# Designing a minibinder for a cysteine-rich CPCC domain-containing protein from Alphaproteobacteria

Target sequence: MDQFLFACPCCQFPTLSERGSYDICTICWWEDDGQDNETANQVWGGPNGPYSLARARTNFKRHGHMYDVGKGIDVVENPSRARKELLRYVDSVESAAKIELELLFRLLEKERLSR

Starting binder: GLKEALEKFEKLEKELIKDFKNFKGEKDSELKDFLLEMKKKFAKTMGLEGNEKLDEMVELHDQKYIGNPEFTAKQDFENFLSALRAFVKKHFKQ

A model of the two together, with the target as the first chain:
Amino acid sequence: MDQFLFACPCCQFPTLSERGSYDICTICWWEDDGQDNETANQVWGGPNGPYSLARARTNFKRHGHMYDVGKGIDVVENPSRARKELLRYVDSVESAAKIELELLFRLLEKERLSR
Amino acid sequence: GLKEALEKFEKLEKELIKDFKNFKGEKDSELKDFLLEMKKKFAKTMGLEGNEKLDEMVELHDQKYIGNPEFTAKQDFENFLSALRAFVKKHFKQ
């Protein structure tokens, strides 16, 4: 079956099986409760706690995950070698059109196995 | 189908909310054990024991919530319930 994945609203990488289904993007660690551009400045207080989508997007651009520096979960604060490699690739991508899906999914799987 | 699965989930949800009202533990390992029991009850009720996608989802939520001081135990419980409901909708769709 061809794999169709939706772009995470925080990092724009195709990591979600459906929008609004509480999937966790393992690049930025945003949990998709259905927030998008129209609500991005709101703090919903659900699975993403005190973070608005807009704040999560800014954090992702700055340091590769949704959290403020020092406030993240262990996976992002103490990254594995596999996560560092994944983020090196993620940082190299200039636009969604240039994402190499096979490489991305291989890096994501390697990172999953490291957790 | 989906309607029947959601009805089963809603009955379970009422039971889990009652269980959480009696939960006296801390956010740490005691909450983790409580959420694991929630997952076990969910899996049994919904016929999903041994389901790899459910196991993966639970592992990710554990990593996101249990060690994160920005979430209270109540928030972890409520967020986990929301994730379980979404899982029902995805799994039993059609």
């Amino acid at each position: 079956m061809d794999q169709f994945l939706f772009a995470c609203p925080c990092c724009q990488f195709p990591t979600l099986s459906e929008r609004g289904s509480y999937d966790i993007c393992t690049i930025c660690w945003w949990e998709d409760d259905g927030q998008d551009n129209e609500t991005a400045n709101q703090v919903w207080g659900g699975p993403n706690g005190p973070y608005s989508l807009a704040r999560a997007r800014t954090n992702f651009k700055r340091h590769g995950h949704m959290y403020d520096v020092g406030k993240g979960i262990d996976v992002v604060e103490n990254p594995s070698r596999a996560r560092k490699e994944l983020l090196r690739y993620v940082d190299s991508v200039e636009s969604a059109a240039k994402i190499e899906l096979e490489l991305l999914f291989r890096l994501l799987e390697k990172e999953r196995l490291s957790r | 189908g989906l309607k029947e699965a959601l009805e089963k989930f809603e009955k379970l949800e009422k039971e889990l909310i009652k269980d959480f009202k009696n939960f006296k533990g801390e956010k740490d390992s005691e909450l983790k054990d409580f959420l694991l029991e929630m997952k076990k009850k969910f899996a049994k009720t919904m016929g999903l024991e041994g389901n790899e996608k459910l196991d993966e989802m639970v592992e990710l939520h554990d990593q996101k919530y249990i060690g994160n001081p920005e979430f209270t135990a109540k928030q972890d419980f409520e967020n986990f319930l929301s994730a379980l409901r979404a899982f029902v909708k995805k799994h039993f769709k059609q």

All structures and binding effects here are model predictions, and experiments might show something different.

## Helices 3 and 4 and the loop between them

Round 1. Does arginine in place of Lys93, on the binder's helix 4, impair binding?

Prediction: No, binding is left intact. Both positively charged side chains form a salt bridge with target Glu18, which probably makes them interchangeable. The starting design remains the reference, the best design so far, on which each round builds.

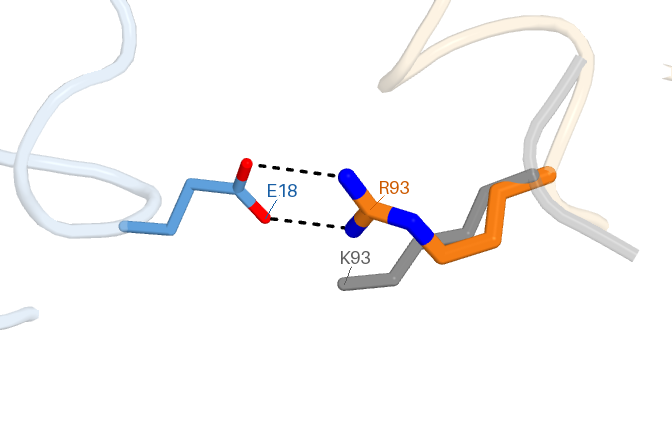
Arginine in place of Lys93 beside target Glu18, with the old side chain gray, the new one orange and target residues blue. The close-ups each come from a single predicted structure, whose polar contacts are dashed; the text counts only contacts that most of the models share.

Round 2. Is binding preserved with glutamine in place of both Lys64 (helix 3) and Asn68 (loop), and isoleucine in place of Phe71 (loop)?

Prediction: No, it is greatly reduced, and the variant cannot be placed reliably on the target. In the reference, Lys64 rests against target Ile24 and Glu31 and hydrogen-bonds to Asn48 and the Trp29 backbone. Binder Phe71 covers target Pro47, Asn48 and Gly49, while binder Asn68 makes only glancing contact. Disturbing two well-connected residues together may explain the loss.

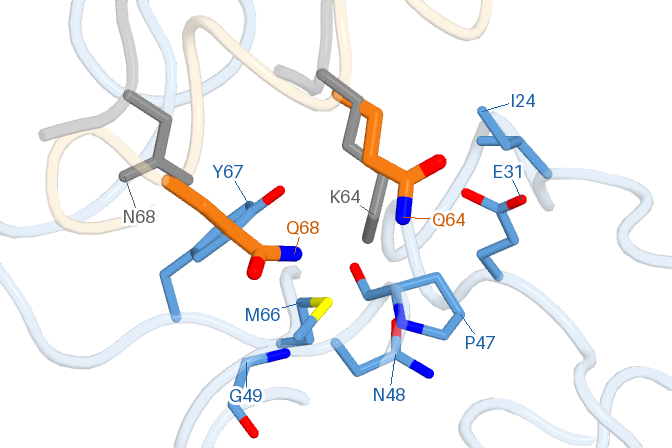
Glutamine in place of Lys64 and Asn68, laid onto the earlier pose near target Ile24, Glu31, Asn48 and Tyr67.

Round 3. How would you characterise binding with lysine in place of Ser82, on helix 4?

Prediction: Essentially unchanged. Both residues lie against target Tyr22, and the added length and charge find no new partner. The reference keeps serine.

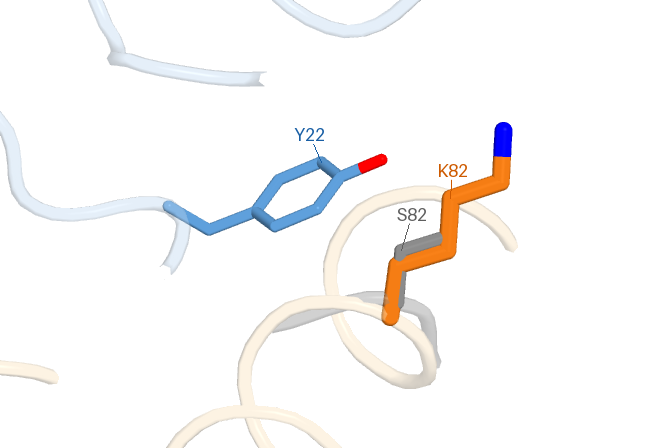
Lysine in place of Ser82, with target Tyr22.

Round 4. Does glutamate in place of His61, on helix 3, impair binding?

Prediction: No, binding stays about level. Glutamate keeps histidine's contact with target Ile24 but trades a hydrogen bond to target Glu31 for a close approach of like charges. That bond therefore seems dispensable. The reference is unchanged.

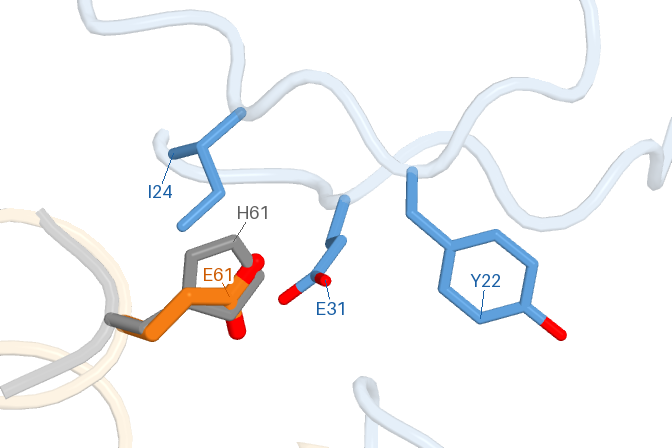
Glutamate in place of His61, with target Tyr22, Ile24 and Glu31.

Round 5. Is binding preserved with aspartate in place of Lys64, isoleucine in place of Tyr65 (helix 3) and leucine in place of Lys93?

Prediction: No, it falls sharply, and the binder sits differently. Binder positions 64 and 65 leave target Glu31, moving to Pro50 and to Gly45 and Gly49, respectively. Binder Leu93, unable to form a salt bridge with target Glu18, lands by target Trp29 and Arg115. Losing several polar contacts together may unseat the binder.

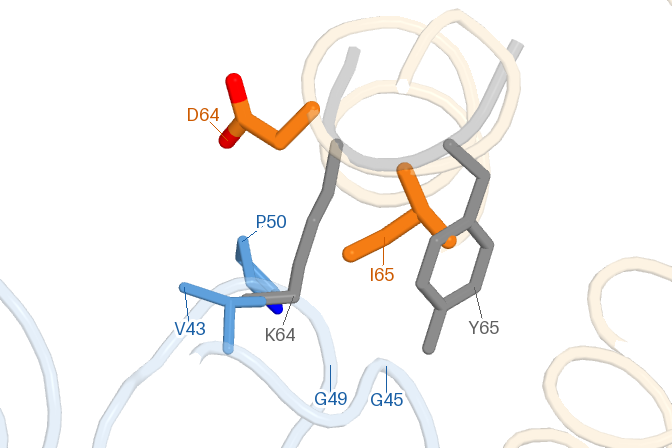
Aspartate in place of Lys64 and isoleucine in place of Tyr65, with the old binder laid onto the new pose near target Gly45, Gly49 and Pro50.

Round 6. How would you characterise binding with aspartate in place of Phe71 and, on helix 4, arginine in place of Ala83 and glutamine in place of Lys90?

Prediction: Severely impaired. Binder Asp71 loses the ring's hold on target Pro47 through Gly49. Binder Gln90 hydrogen-bonds to target Ser17 but gives up lysine's salt bridge with Asp23. Binder Arg83 gains packing and a backbone hydrogen bond at target Tyr22, apparently too little to compensate.

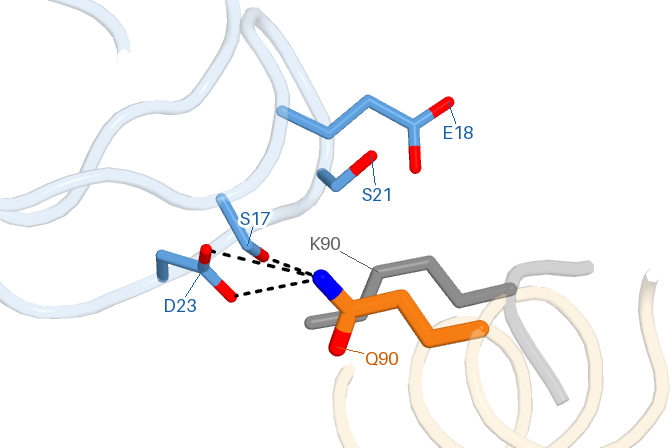
Glutamine in place of Lys90, with target Ser17, Glu18, Ser21 and Asp23.

Round 7. Do lysine in place of Tyr65, tryptophan in place of Phe71 and methionine in place of Asn79 (helix 4) impair binding?

Prediction: Yes, binding is impaired. Binder Lys65 forms a salt bridge with target Glu31 but loses tyrosine's packing on Pro47. Binder Trp71 shifts away from target Asn48 and Gly49, and binder Met79 lacks asparagine's hydrogen bond to the target Gly46 backbone. The fit around this target loop may suffer, though no one change can be blamed.

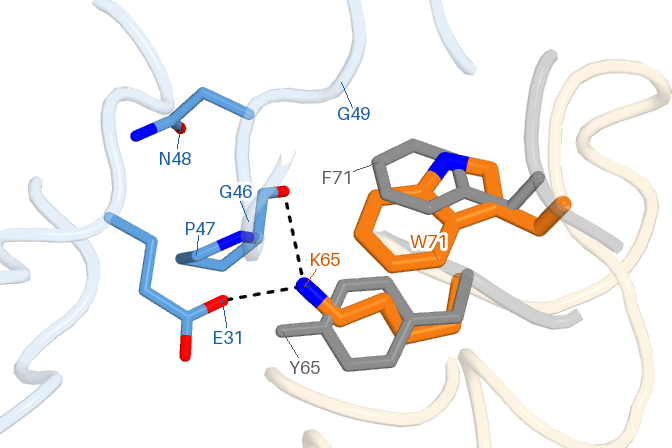
Tryptophan in place of Phe71 and lysine in place of Tyr65, with target Glu31 and Gly46 through Gly49.

## Helix 3 and the adjoining loop

Round 8. Is binding preserved with histidine in place of Tyr65?

Prediction: Preserved and improved. Like tyrosine, histidine hydrogen-bonds to target Glu31 and leans on Pro47. Binder Lys64 gains a hydrogen bond to target Tyr67, while binder His61 loses its contacts. The smaller ring may fit more comfortably, but the contacts do not clearly explain the gain. This variant becomes the reference.

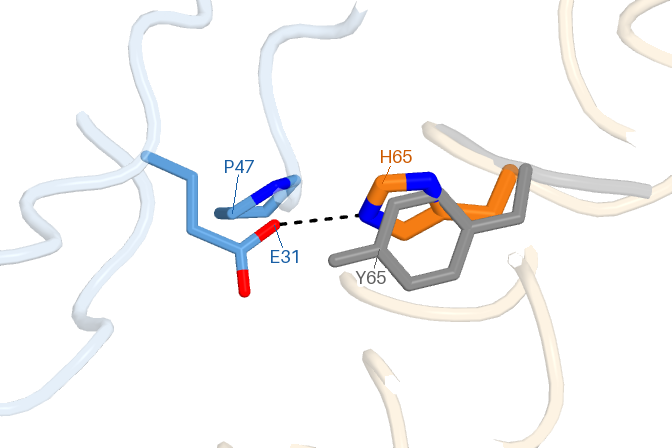
Histidine in place of Tyr65, with target Glu31 and Pro47.

Round 9. How would you characterise binding with lysine in place of Met57 and leucine in place of Asp62, both on helix 3, and asparagine in place of Glu70, in the loop?

Prediction: Improved. Where methionine has no lasting contact, binder Lys57 forms a salt bridge with target Asp23 and hydrogen-bonds to the Ser21 and Tyr22 backbones, a good chemical match for an amino group. Binder Asn70 stays against target Pro50 and adds a hydrogen bond to the Lys71 backbone. Binder position 62 has no stable contact either way.

Binder Lys64 also exchanges its bond to target Tyr67 for a salt bridge with Glu31 and a hydrogen bond to the Pro47 backbone. The credit cannot be divided, and all three changes enter the reference.

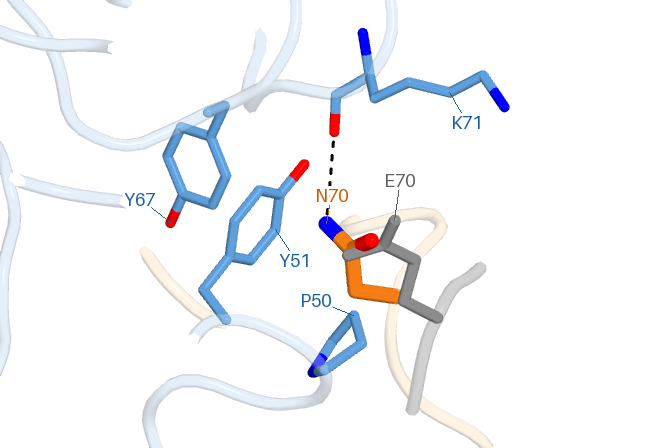
Asparagine in place of Glu70, with target Pro50, Tyr51, Tyr67 and Lys71.

## Around target Pro47 and Trp29

Round 10. Does tryptophan in place of Phe71, on its own, impair binding?

Prediction: Yes, binding is impaired. Tryptophan covers the same target residues, Pro47 through Gly49, but binder Lys64 loses its links to target Glu31 and Pro47. The larger ring may nudge its neighbours out of position, so phenylalanine stays.

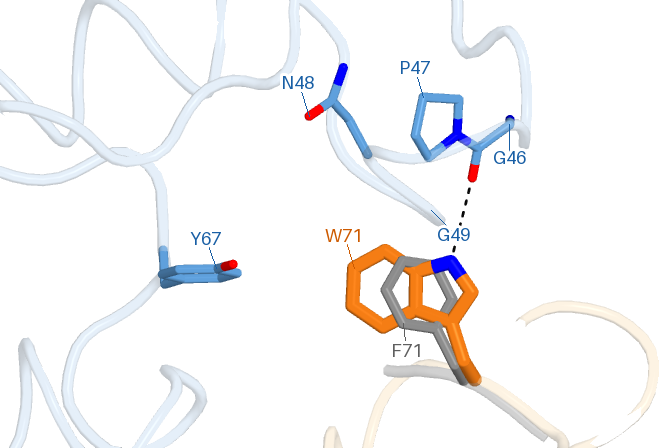
Tryptophan in place of Phe71, with target Gly46 through Gly49 and Tyr67.

Round 11. Is binding preserved with tyrosine in place of Asn79?

Prediction: No, it is reduced. Asparagine here only touches target Pro47, whereas tyrosine adds hydrogen bonds to the Gly45 and Gly46 backbones. Yet binder Lys64 again loses its links to target Glu31 and Pro47, suggesting that bulk here disturbs the wider fit.

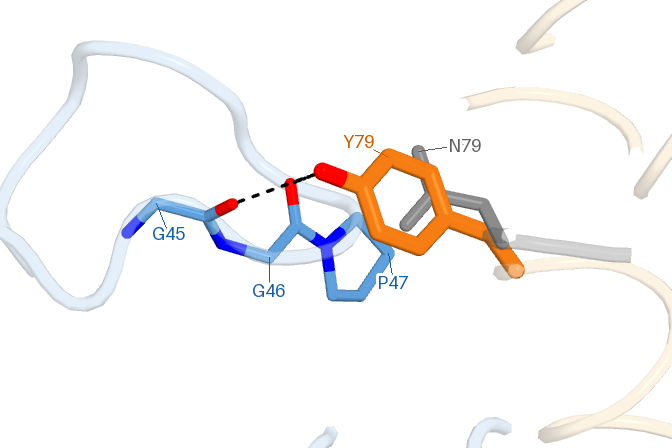
Tyrosine in place of Asn79, with target Gly45, Gly46 and Pro47.

Round 12. How would you characterise binding with asparagine in place of Lys64, threonine in place of Pro69 (loop) and tryptophan in place of Phe71?

Prediction: Severely impaired. Binder Asn64 still touches target Ile24 and Trp29 but replaces lysine's polar network with a hydrogen bond to Tyr67. Binder Thr69 loses proline's contact with target Lys71. Tryptophan keeps the contacts of binder Phe71 but is unfavourable alone, so the costs may be shared.

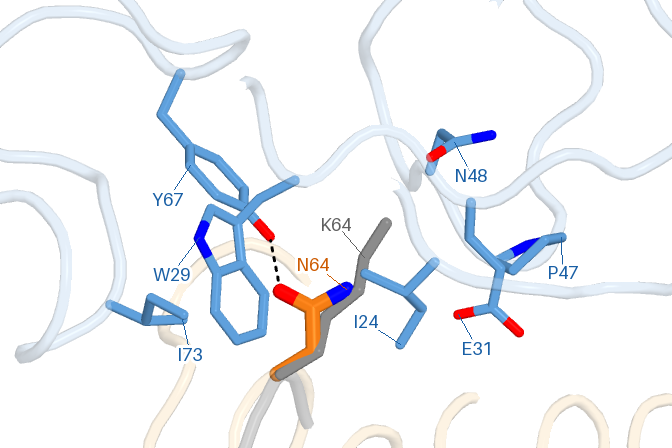
Asparagine in place of Lys64, with target Ile24, Trp29, Glu31, Asn48 and Tyr67.

Round 13. Does isoleucine in place of Lys64 impair binding?

Prediction: Yes, greatly. Isoleucine retains only contact with target Trp29, and binder Leu60 and Gln63 both come away from that ring. A branched, nonpolar side chain cannot make hydrogen bonds, which probably suits this polar site poorly.

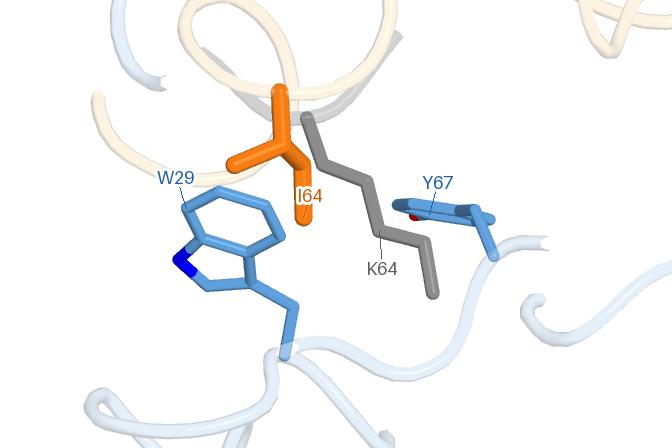
Isoleucine in place of Lys64, with the old binder laid onto the new pose near target Trp29 and Tyr67.

Round 14. Is binding preserved with arginine in place of Asn79?

Prediction: No, it drops steeply. Like tyrosine, arginine reaches the backbones of target Gly45 and Gly46, while binder Lys64 loses its salt bridge and binder Phe71 slips off target Asn48. Extra hydrogen bonds seem not to repay a large side chain here.

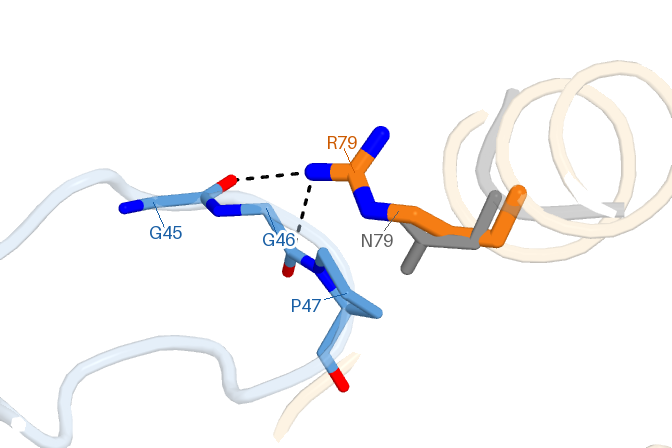
Arginine in place of Asn79, with target Gly45, Gly46 and Pro47.

## Along the helix faces

Round 15. How would you characterise binding with histidine in place of Lys57, tryptophan in place of His65 and tyrosine in place of Ala86 (helix 4)?

Prediction: Severely impaired. Binder His57 loses lysine's bonds to target Ser21, Tyr22 and Asp23. Binder Trp65 keeps the hydrogen bond to target Glu31 but leaves Pro47, and binder Tyr86 touches target Ser21 and Tyr22 as alanine does. Lost contacts and added bulk could both contribute.

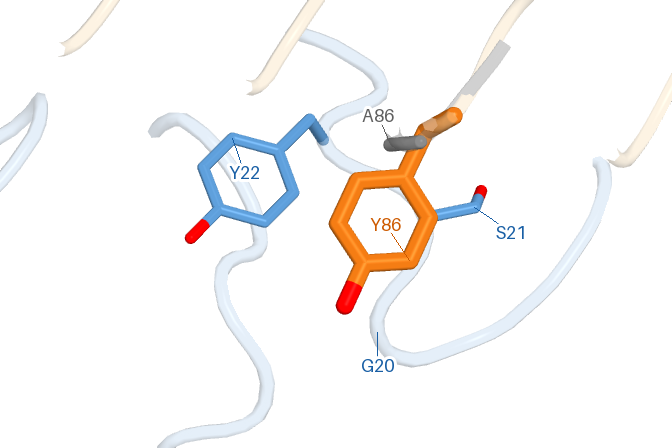
Tyrosine in place of Ala86, with target Gly20, Ser21 and Tyr22.

Round 16. Do glutamate in place of Gln75, lysine in place of Arg85 and glycine in place of Ala86, all on helix 4, impair binding?

Prediction: No, binding is left intact. Binder positions 75 and 85 make no lasting target contact before or after. Glycine only grazes target Ser21 and Tyr22, so alanine's packing there seems to matter little. The reference stands.

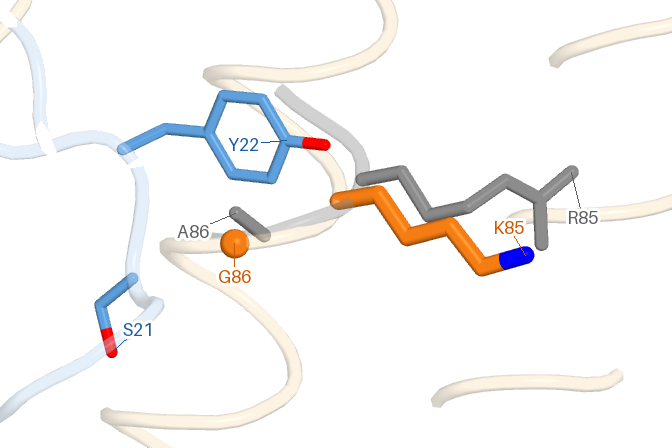
Glycine in place of Ala86 and lysine in place of Arg85, with target Ser21 and Tyr22.

Round 17. Is binding preserved with asparagine in place of Lys64, phenylalanine in place of Pro69 and histidine in place of Lys90?

Prediction: No, it is greatly reduced. Binder Phe69 spreads over target Asn48 through Tyr51 and Tyr67, but binder Asn64 touches only target Trp29. Binder His90 hydrogen-bonds to target Glu18 and loses the salt bridge with Asp23, while binder Gln63 lets go of target Trp29 and Arg115. These losses appear to outweigh the new packing.

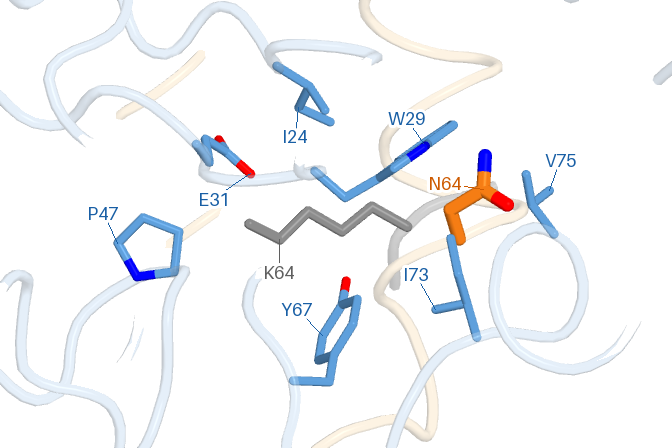
Asparagine in place of Lys64, with target Ile24, Trp29, Glu31 and Tyr67.

Round 18. How would you characterise binding with tyrosine in place of Leu60, on helix 3?

Prediction: Essentially unchanged. Tyrosine keeps leucine's contacts with target Ile24 and Thr26 and exchanges Trp29 for Arg112. Binder Glu59 gains a salt bridge with that arginine, perhaps offsetting the links binder Lys64 loses to target Glu31 and Pro47. Leucine stays.

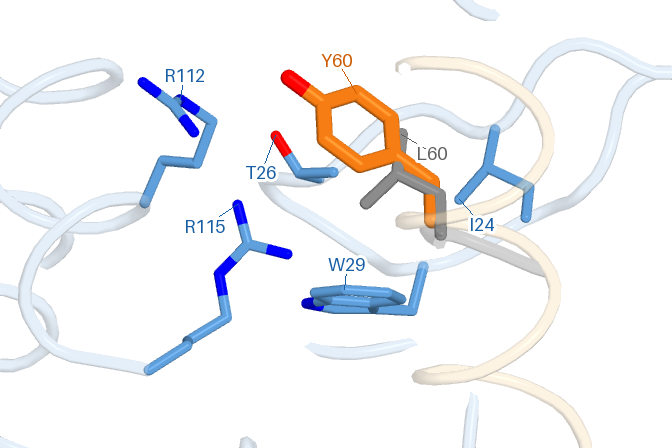
Tyrosine in place of Leu60, with target Ile24, Thr26, Trp29, Arg112 and Arg115.

Round 19. Do arginine in place of Lys53 (helix 3), aspartate in place of Lys64 and arginine in place of Ser82 impair binding?

Prediction: No, binding stays about level. Binder position 53 only brushes the target either way, and binder Arg82 lies against target Tyr22 as serine does. Binder Asp64 touches target Ile24 and Trp29 and hydrogen-bonds to Tyr67, but brings a like charge near Glu31. The contacts do not explain this tolerance, which shows that lysine is not required in every setting. The reference stands.

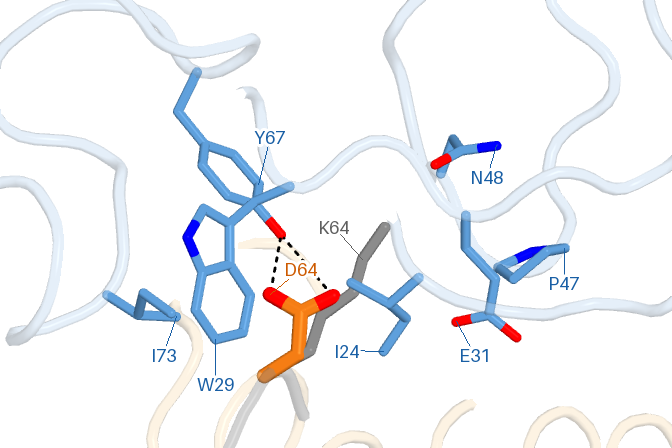
Aspartate in place of Lys64, with target Ile24, Trp29, Glu31, Asn48 and Tyr67.

## The whole interface

The best design comes from round 9 and carries Lys57, Leu62, His65 and Asn70. It is predicted to bind better than the start, with a confidently modelled interface.

Its sequence: GLKEALEKFEKLEKELIKDFKNFKGEKDSELKDFLLEMKKKFAKTMGLEGNEKLDEKVELHLQKHIGNPNFTAKQDFENFLSALRAFVKKHFKQ

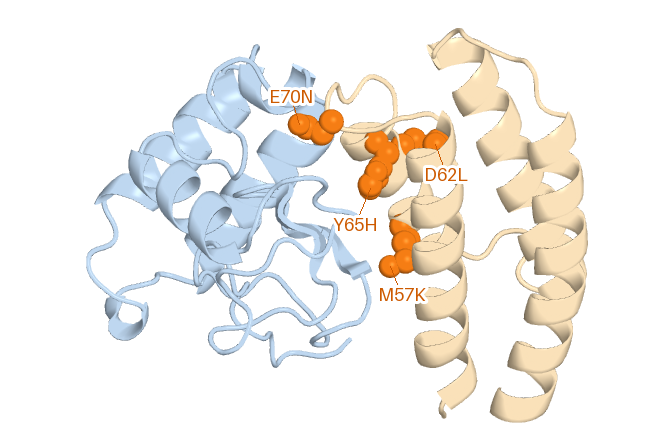
The whole complex, with the target pale blue, the binder pale orange and side chains that differ from the start as orange spheres.

The predictions favour a core on binder helix 3 and its loop. Lysine at 64 is the best-supported choice, bridging target Trp29, Glu31, Pro47 and Asn48, although one aspartate combination is tolerated. Position 65 suits histidine, a compact ring that hydrogen-bonds to target Glu31, and position 71 suits phenylalanine against target Pro47 through Gly49. Leucine or tyrosine at 60 covers target Ile24 and Thr26.

Around that core, the favoured design places Lys57 and Lys90 by target Asp23, a positive residue at 93 by target Glu18, and Asn70 by the target Lys71 backbone. Evidence for positions 57, 70 and 90 comes only from combined changes, while binder positions 61, 75, 82 and 85 appear permissive. The predictions argue against isoleucine at 64, tryptophan at 71 and large side chains at 79, even when these add contacts of their own.